# Mutating a minibinder against a Micromonospora carrier domain protein

The target was a carrier domain-containing protein from Micromonospora, and the sequence used may represent a single domain. Its binding site was largely helical, combining exposed hydrophobic side chains with polar and charged ones.

Target sequence: MADADSTLDQLVALLLRRQGNPVDSIGPDDQLLDLAVDSIDMAYLMSHFERQYDADFADEDFELSRYVTVGDLAKAIDARING

Starting binder, 86 residues: SESEEEEARQLEILREFILKFKAEYKALLESEDGEEGEAARAEFLPDFTKSLAMLVRDMLFAHASEEAMDERTEKIAELFEALMAQ

Helix 2 of the binder ran across target residues S39, A43, Y44, S47 and F62 and reached the acidic E50, D56 and D59. Helix 3 met the target's I40, Y44, S47 and H48. All structures and binding outcomes here were predicted, with no affinity measurements behind them. Each variant was made from, and compared with, the best design up to that point, called the parent sequence.

## R57M/I76Y

In the predictions, R57M/I76Y appeared to compromise binding severely. Binder R57 had formed salt bridges with target E50 and D56 while lying against F62, and binder I76 had rested on target I40. The variant could not be placed reliably on the target and was set aside. Loss of the positive charge and crowding by the larger tyrosine were both plausible causes.

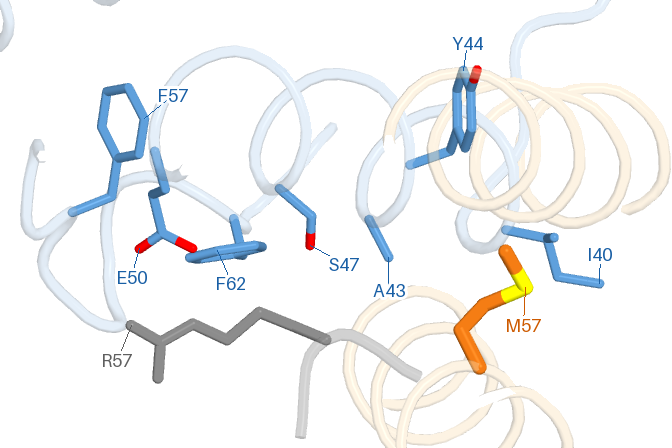
R57M overlaid on the parent's pose, with the old side chain gray, the new one orange and target residues, including E50 and F62, blue. Throughout, dashed lines are the polar contacts of just the one model drawn; the discussion ignores those that don't recur across predictions.

## A77R

When A77R was tried, modelled binding rose sharply. The alanine, on binder helix 3, had only grazed target I40. Arginine lay against I40 and formed salt bridges with target D38 and D41. Its hydrocarbon stem and charged tip probably suited this spot, where a hydrophobic residue sat between carboxylates. This variant became the parent sequence.

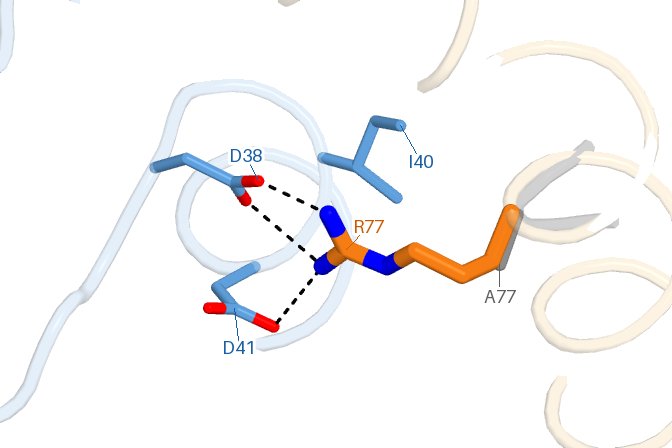
A77R beside target D38, I40 and D41.

## L52Y/A53I

The L52Y/A53I variant was predicted to bind far worse. Both helix 2 positions still touched target S39, while the tyrosine also reached I40 and position 53 exchanged target F62 for A43. Other contacts appeared, but binder T49 lost its backbone hydrogen bond to target S39, and binder K50 and M54 parted from target E63 and F62, respectively. The added bulk may have shifted the helix, and the pair was not kept.

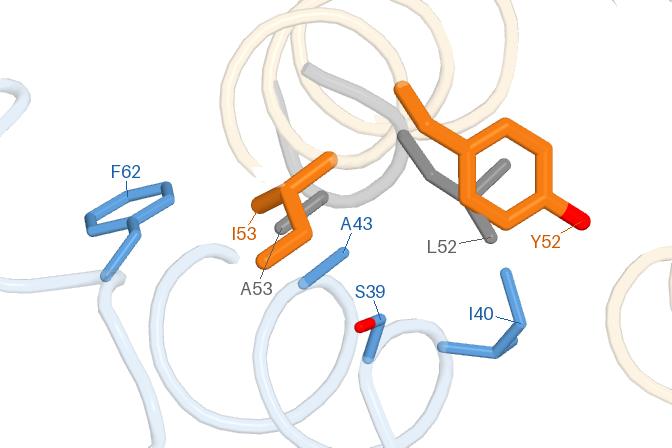
L52Y/A53I with target S39, I40, A43 and F62.

## M54W/R57I

By computation, M54W/R57I appeared to weaken binding greatly. Binder M54, on helix 2, had lain against target D59 and F62, near the salt bridges of binder R57. No dependable bound structure emerged for the variant, which was dropped. Isoleucine could not pair with carboxylates and tryptophan may have been too large, but their effects could not be separated.

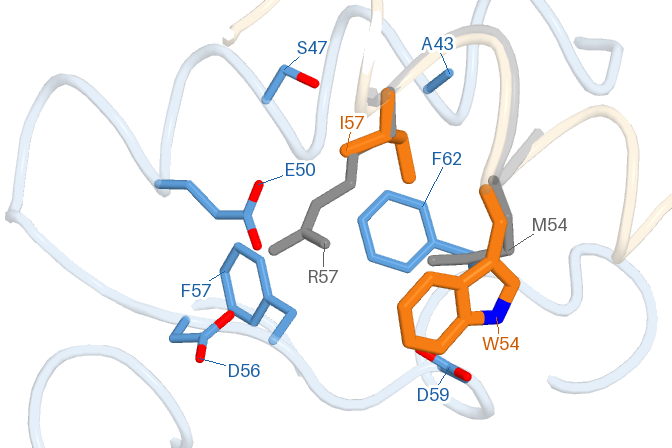
M54W/R57I overlaid on the parent's pose, near target E50, D56, D59 and F62.

## M54I

With M54I alone, predicted binding held steady. Isoleucine met target D59 and F62 as methionine had, suggesting that another aliphatic side chain could fill this space. Binder R57 lost its salt bridge to target D56 at no evident net cost. The parent sequence retained methionine.

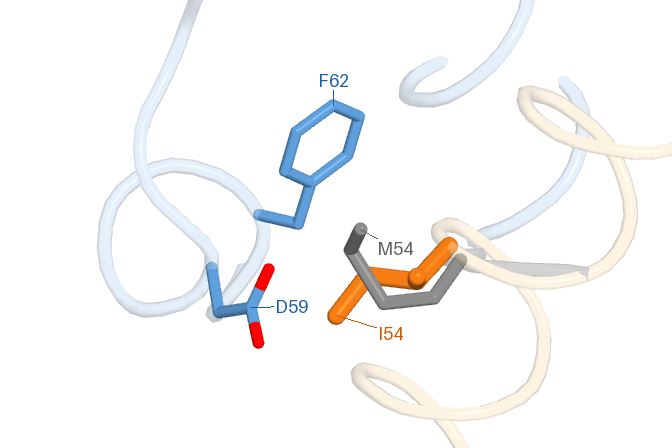
M54I beside target D59 and F62.

## A53Q/L60H

The A53Q/L60H variant was computed to bind much more weakly. On helix 2, binder A53 had fitted against target S39 and F62, and binder L60 against target Y44 and S47. With both replaced, the binder's position on the target became uncertain. Glutamine may have been too long for its space, or histidine too polar to stand in for leucine. Neither mutation was carried forward.

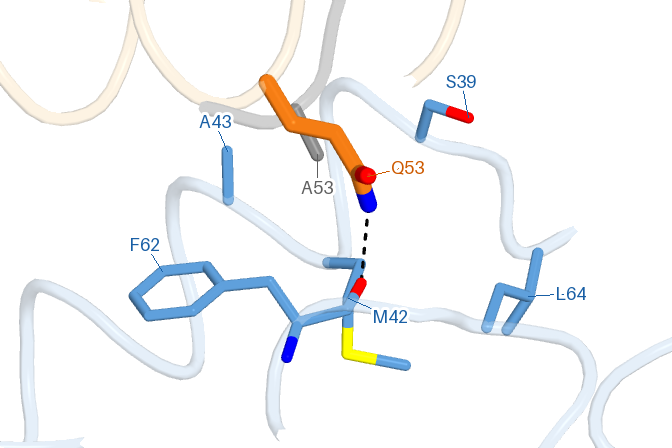
A53Q among target S39, M42, A43, F62 and L64.

## M54Q

In the model, M54Q appeared to impair binding. Glutamine, similar to methionine in length but polar, lost target F62 and only brushed D59, and binder A53 lost its packing with target S39. Binder R57 gained a salt bridge to target D59 and a hydrogen bond to the backbone of target F57. These apparently did not make up for the looser packing, so methionine stayed.

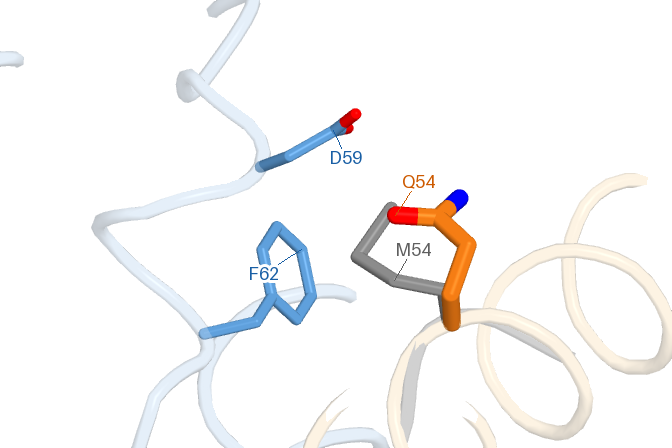
M54Q near target D59 and F62.

## A53L/R57L

When A53L/R57L was tried, predicted binding fell steeply. One leucine replaced the small side chain facing target S39 and F62, and the other removed the charge that had paired with target E50 and D56. The resulting complex was too uncertain to interpret. Extra hydrophobic surface seemed a poor substitute for close fit and complementary charge, although either mutation could have been responsible. The parent sequence was unchanged.

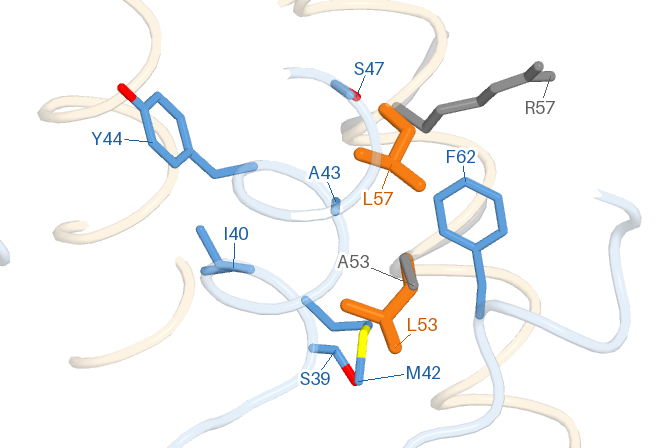
A53L/R57L superimposed on the parent's pose, with target S39, A43, Y44, S47 and F62.

## T49Q/F61K

The T49Q/F61K variant was predicted to bind the target better. Both positions lay on helix 2. Binder Q49 kept the backbone hydrogen bond to target S39. Binder F61 had made no consistent contact with the target, whereas K61 just reached target D56, and binder A53 loosened against target S39. These small changes did not clearly explain the gain, though lysine may have suited the acidic surroundings better than phenylalanine. Both mutations joined A77R in the parent sequence.

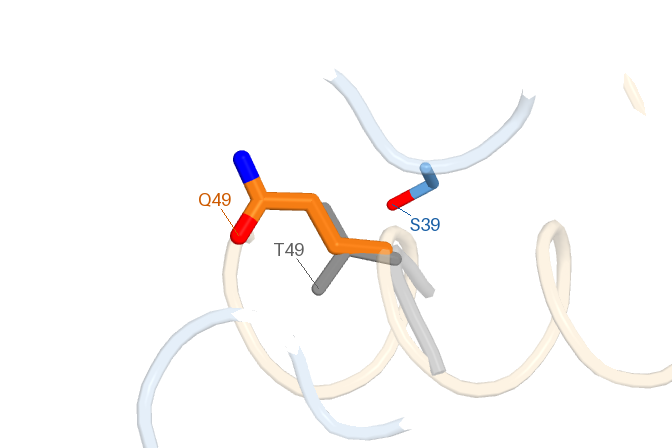
T49Q next to target S39.

## E66H/F80I

According to the calculations, E66H/F80I appeared to reduce binding. Binder E66, near the start of helix 3, had formed a salt bridge with target R17. Histidine instead hydrogen-bonded to target H48 and lay against H48 and R51. Farther along the helix, binder I80 still met target I40, as phenylalanine had, but binder I76 no longer did. Thinner coverage of I40 may have mattered, although neither mutation was tested alone. The pair was discarded.

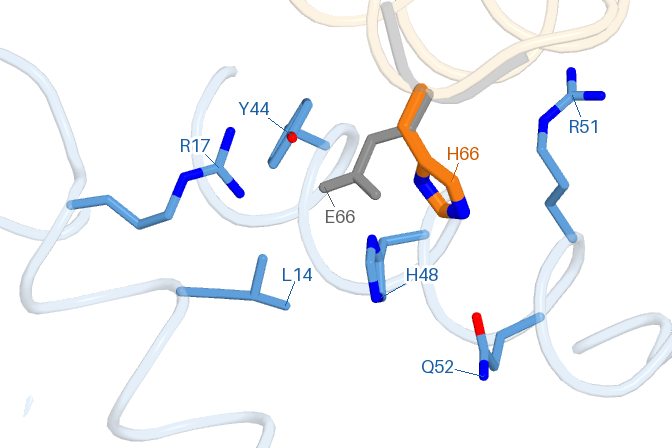
E66H with target R17, Y44, H48 and R51.

## A53G/R57E

With A53G/R57E, modelled binding dropped a long way. In the parent sequence, binder R57 formed salt bridges with target E50, D56 and D59 and a hydrogen bond to the backbone of target F57. Glutamate kept the contact with target F62 but lost these polar interactions and put a negative charge near target E50. Binder G53 only skimmed target S39 and A43, and several neighbouring contacts disappeared. Charge repulsion was a likely cause, though glycine could also have destabilized helix 2. The variant was not retained.

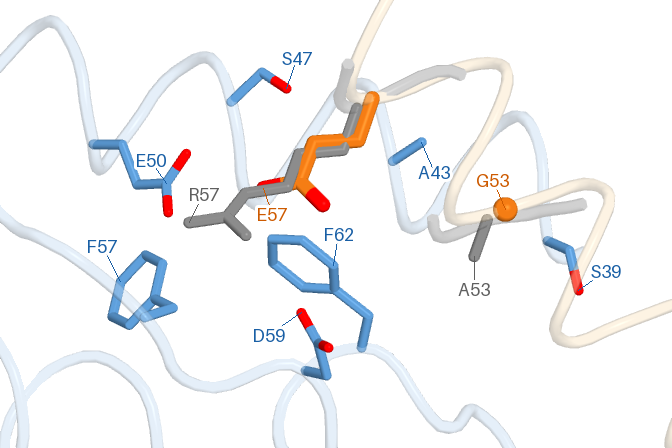
A53G/R57E with target S39, A43, E50, F57, D59 and F62.

## E66T

The E66T variant was expected to bind about as well as the parent sequence. Threonine gave up the salt bridge to target R17 and made only glancing contact with target Y44 and R51. That bridge therefore seemed to contribute little, as is common for ion pairs exposed to water. Glutamate remained in place.

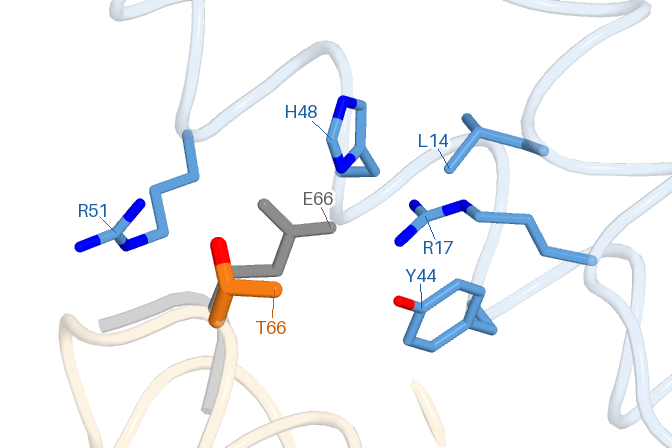
E66T near target R17, Y44, H48 and R51.

## A53T/E66G

In the predictions, A53T/E66G appeared to be neutral. Binder A53 had sat loosely against target S39, A43 and F62. Threonine hydrogen-bonded to the side chain and backbone of S39 and fitted against target M42, A43 and F62. Binder G66 lost the salt bridge to target R17 and scarcely reached R51. Position 53 evidently had room for a small polar residue, but any benefit may have been offset by the low helix propensities of threonine and glycine. Neither mutation was adopted.

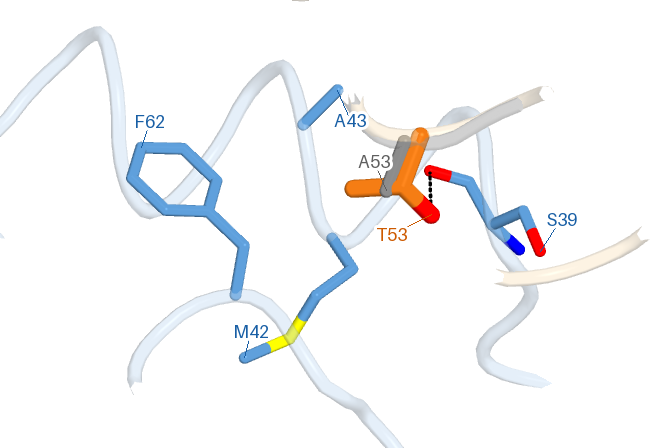
A53T among target S39, M42, A43 and F62.

## M54I/H63A

When M54I/H63A was tried, computed binding rose. Binder I54 kept the contact with target D59 but not with F62. In the loop after helix 2, binder H63 had hardly touched target R51, whereas A63 hydrogen-bonded to it through the backbone. Salt bridges from binder K50 to target E63 and from binder E66 to target R17 were lost. Because M54I alone had been neutral, the loop mutation was the likelier source of the gain, although that comparison involved an earlier parent. Both mutations entered the parent sequence.

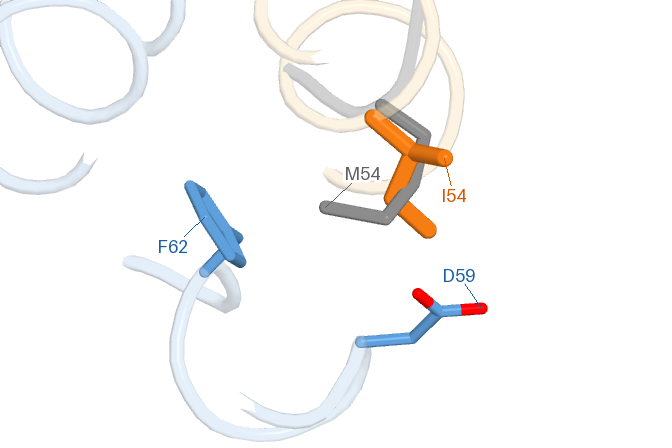
M54I with target D59 and F62.

## E74D

The E74D variant was predicted to bind about equally well. Binder E74, on helix 3, had just reached target Q19, and the shorter aspartate made no persistent contact. With the charge preserved and only a marginal contact removed, there was probably little to lose. The parent sequence kept glutamate.

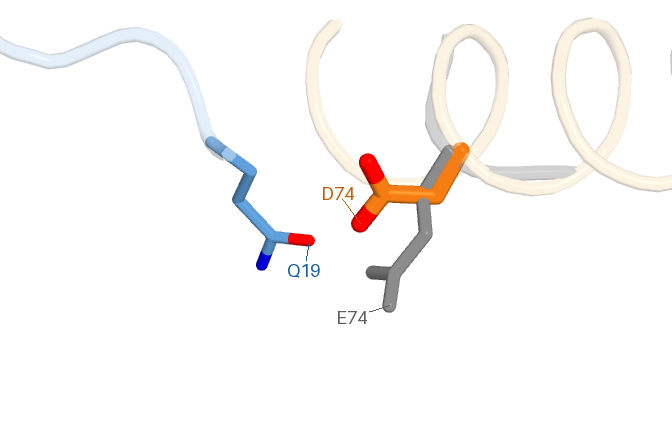
E74D and target Q19.

## I54V

By computation, I54V appeared to make little difference to binding. Valine, one carbon smaller, still rested against target D59, and binder K50 recovered its salt bridge with target E63. Position 54 again seemed tolerant of modest changes in aliphatic shape. Isoleucine was retained.

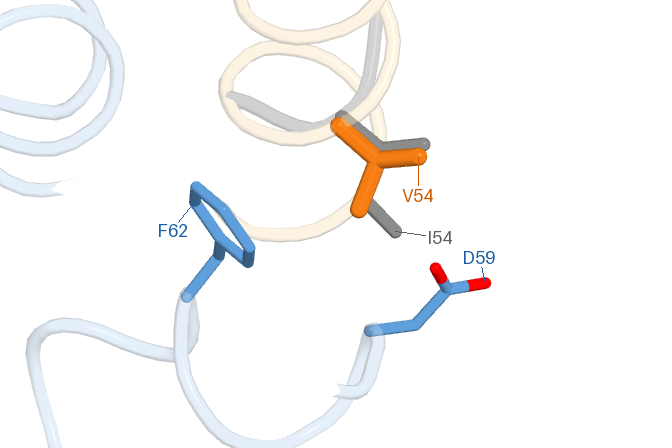
I54V beside target D59 and F62.

## L60D/E74Q

With L60D/E74Q, modelled binding fell. Binder D60 preserved the backbone hydrogen bond to target R51 but lost leucine's packing against target Y44 and S47. Binder Q74 grazed target Q19 much as glutamate had, and binder K50 regained its salt bridge to target E63. Since position 74 had seemed peripheral, the more probable cause was the short, charged aspartate in a place suited to a hydrophobic side chain. The pair was not kept.

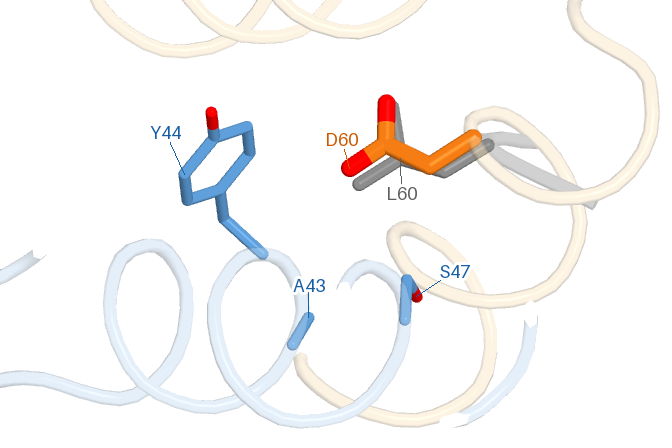
L60D facing target A43, Y44 and S47.

## The resulting design

The best design was T49Q/M54I/F61K/H63A/A77R, which was predicted to bind far better than the starting binder and had a confidently modelled interface.

Final sequence: SESEEEEARQLEILREFILKFKAEYKALLESEDGEEGEAARAEFLPDFQKSLAILVRDMLKAAASEEAMDERTEKIRELFEALMAQ

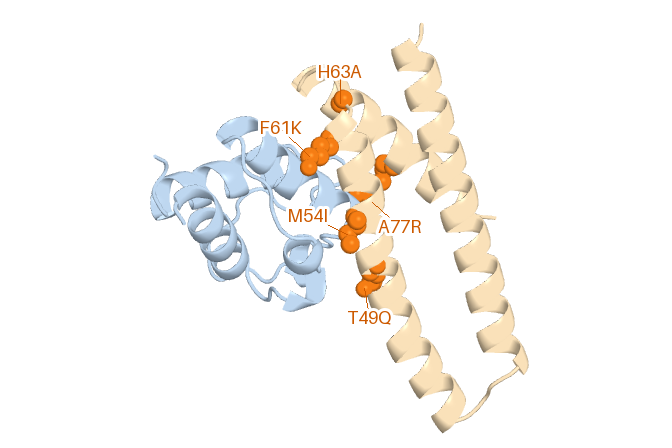
The final complex, with the target pale blue, the binder pale orange and the side chains that differ from the start shown as orange spheres.

## What this target wants from a binder

The predictions favored an arginine at each of two acidic patches. Binder R57 paired with target E50, D56 and D59 while lying on F62, and binder R77 paired with target D38 and D41 while lying on I40. A77R gave a large predicted gain by itself, and every variant lacking R57 fared far worse, although each carried a second mutation. Binder K61 added a salt bridge to target D56 in the final model.

Around these charges, the predictions favored nonpolar packing: binder V56 on target A43, binder L60 and M69 on target Y44 and S47, and binder I76 and F80 on target I40. Binder position 53 suited a small residue such as alanine or threonine, and position 54 accepted methionine, isoleucine or valine. Backbone hydrogen bonds tied binder Q49 to target S39 and binder L60 and A63 to target R51, while binder positions 66 and 74 tolerated some variation.

The predictions argued against removing or reversing the charge at binder position 57 and against glutamine at 54. Less certainly, because the evidence came from paired mutations, they also argued against added bulk at positions 52 to 54, polar or charged side chains at 60, and disturbing the hydrophobic cover over target I40.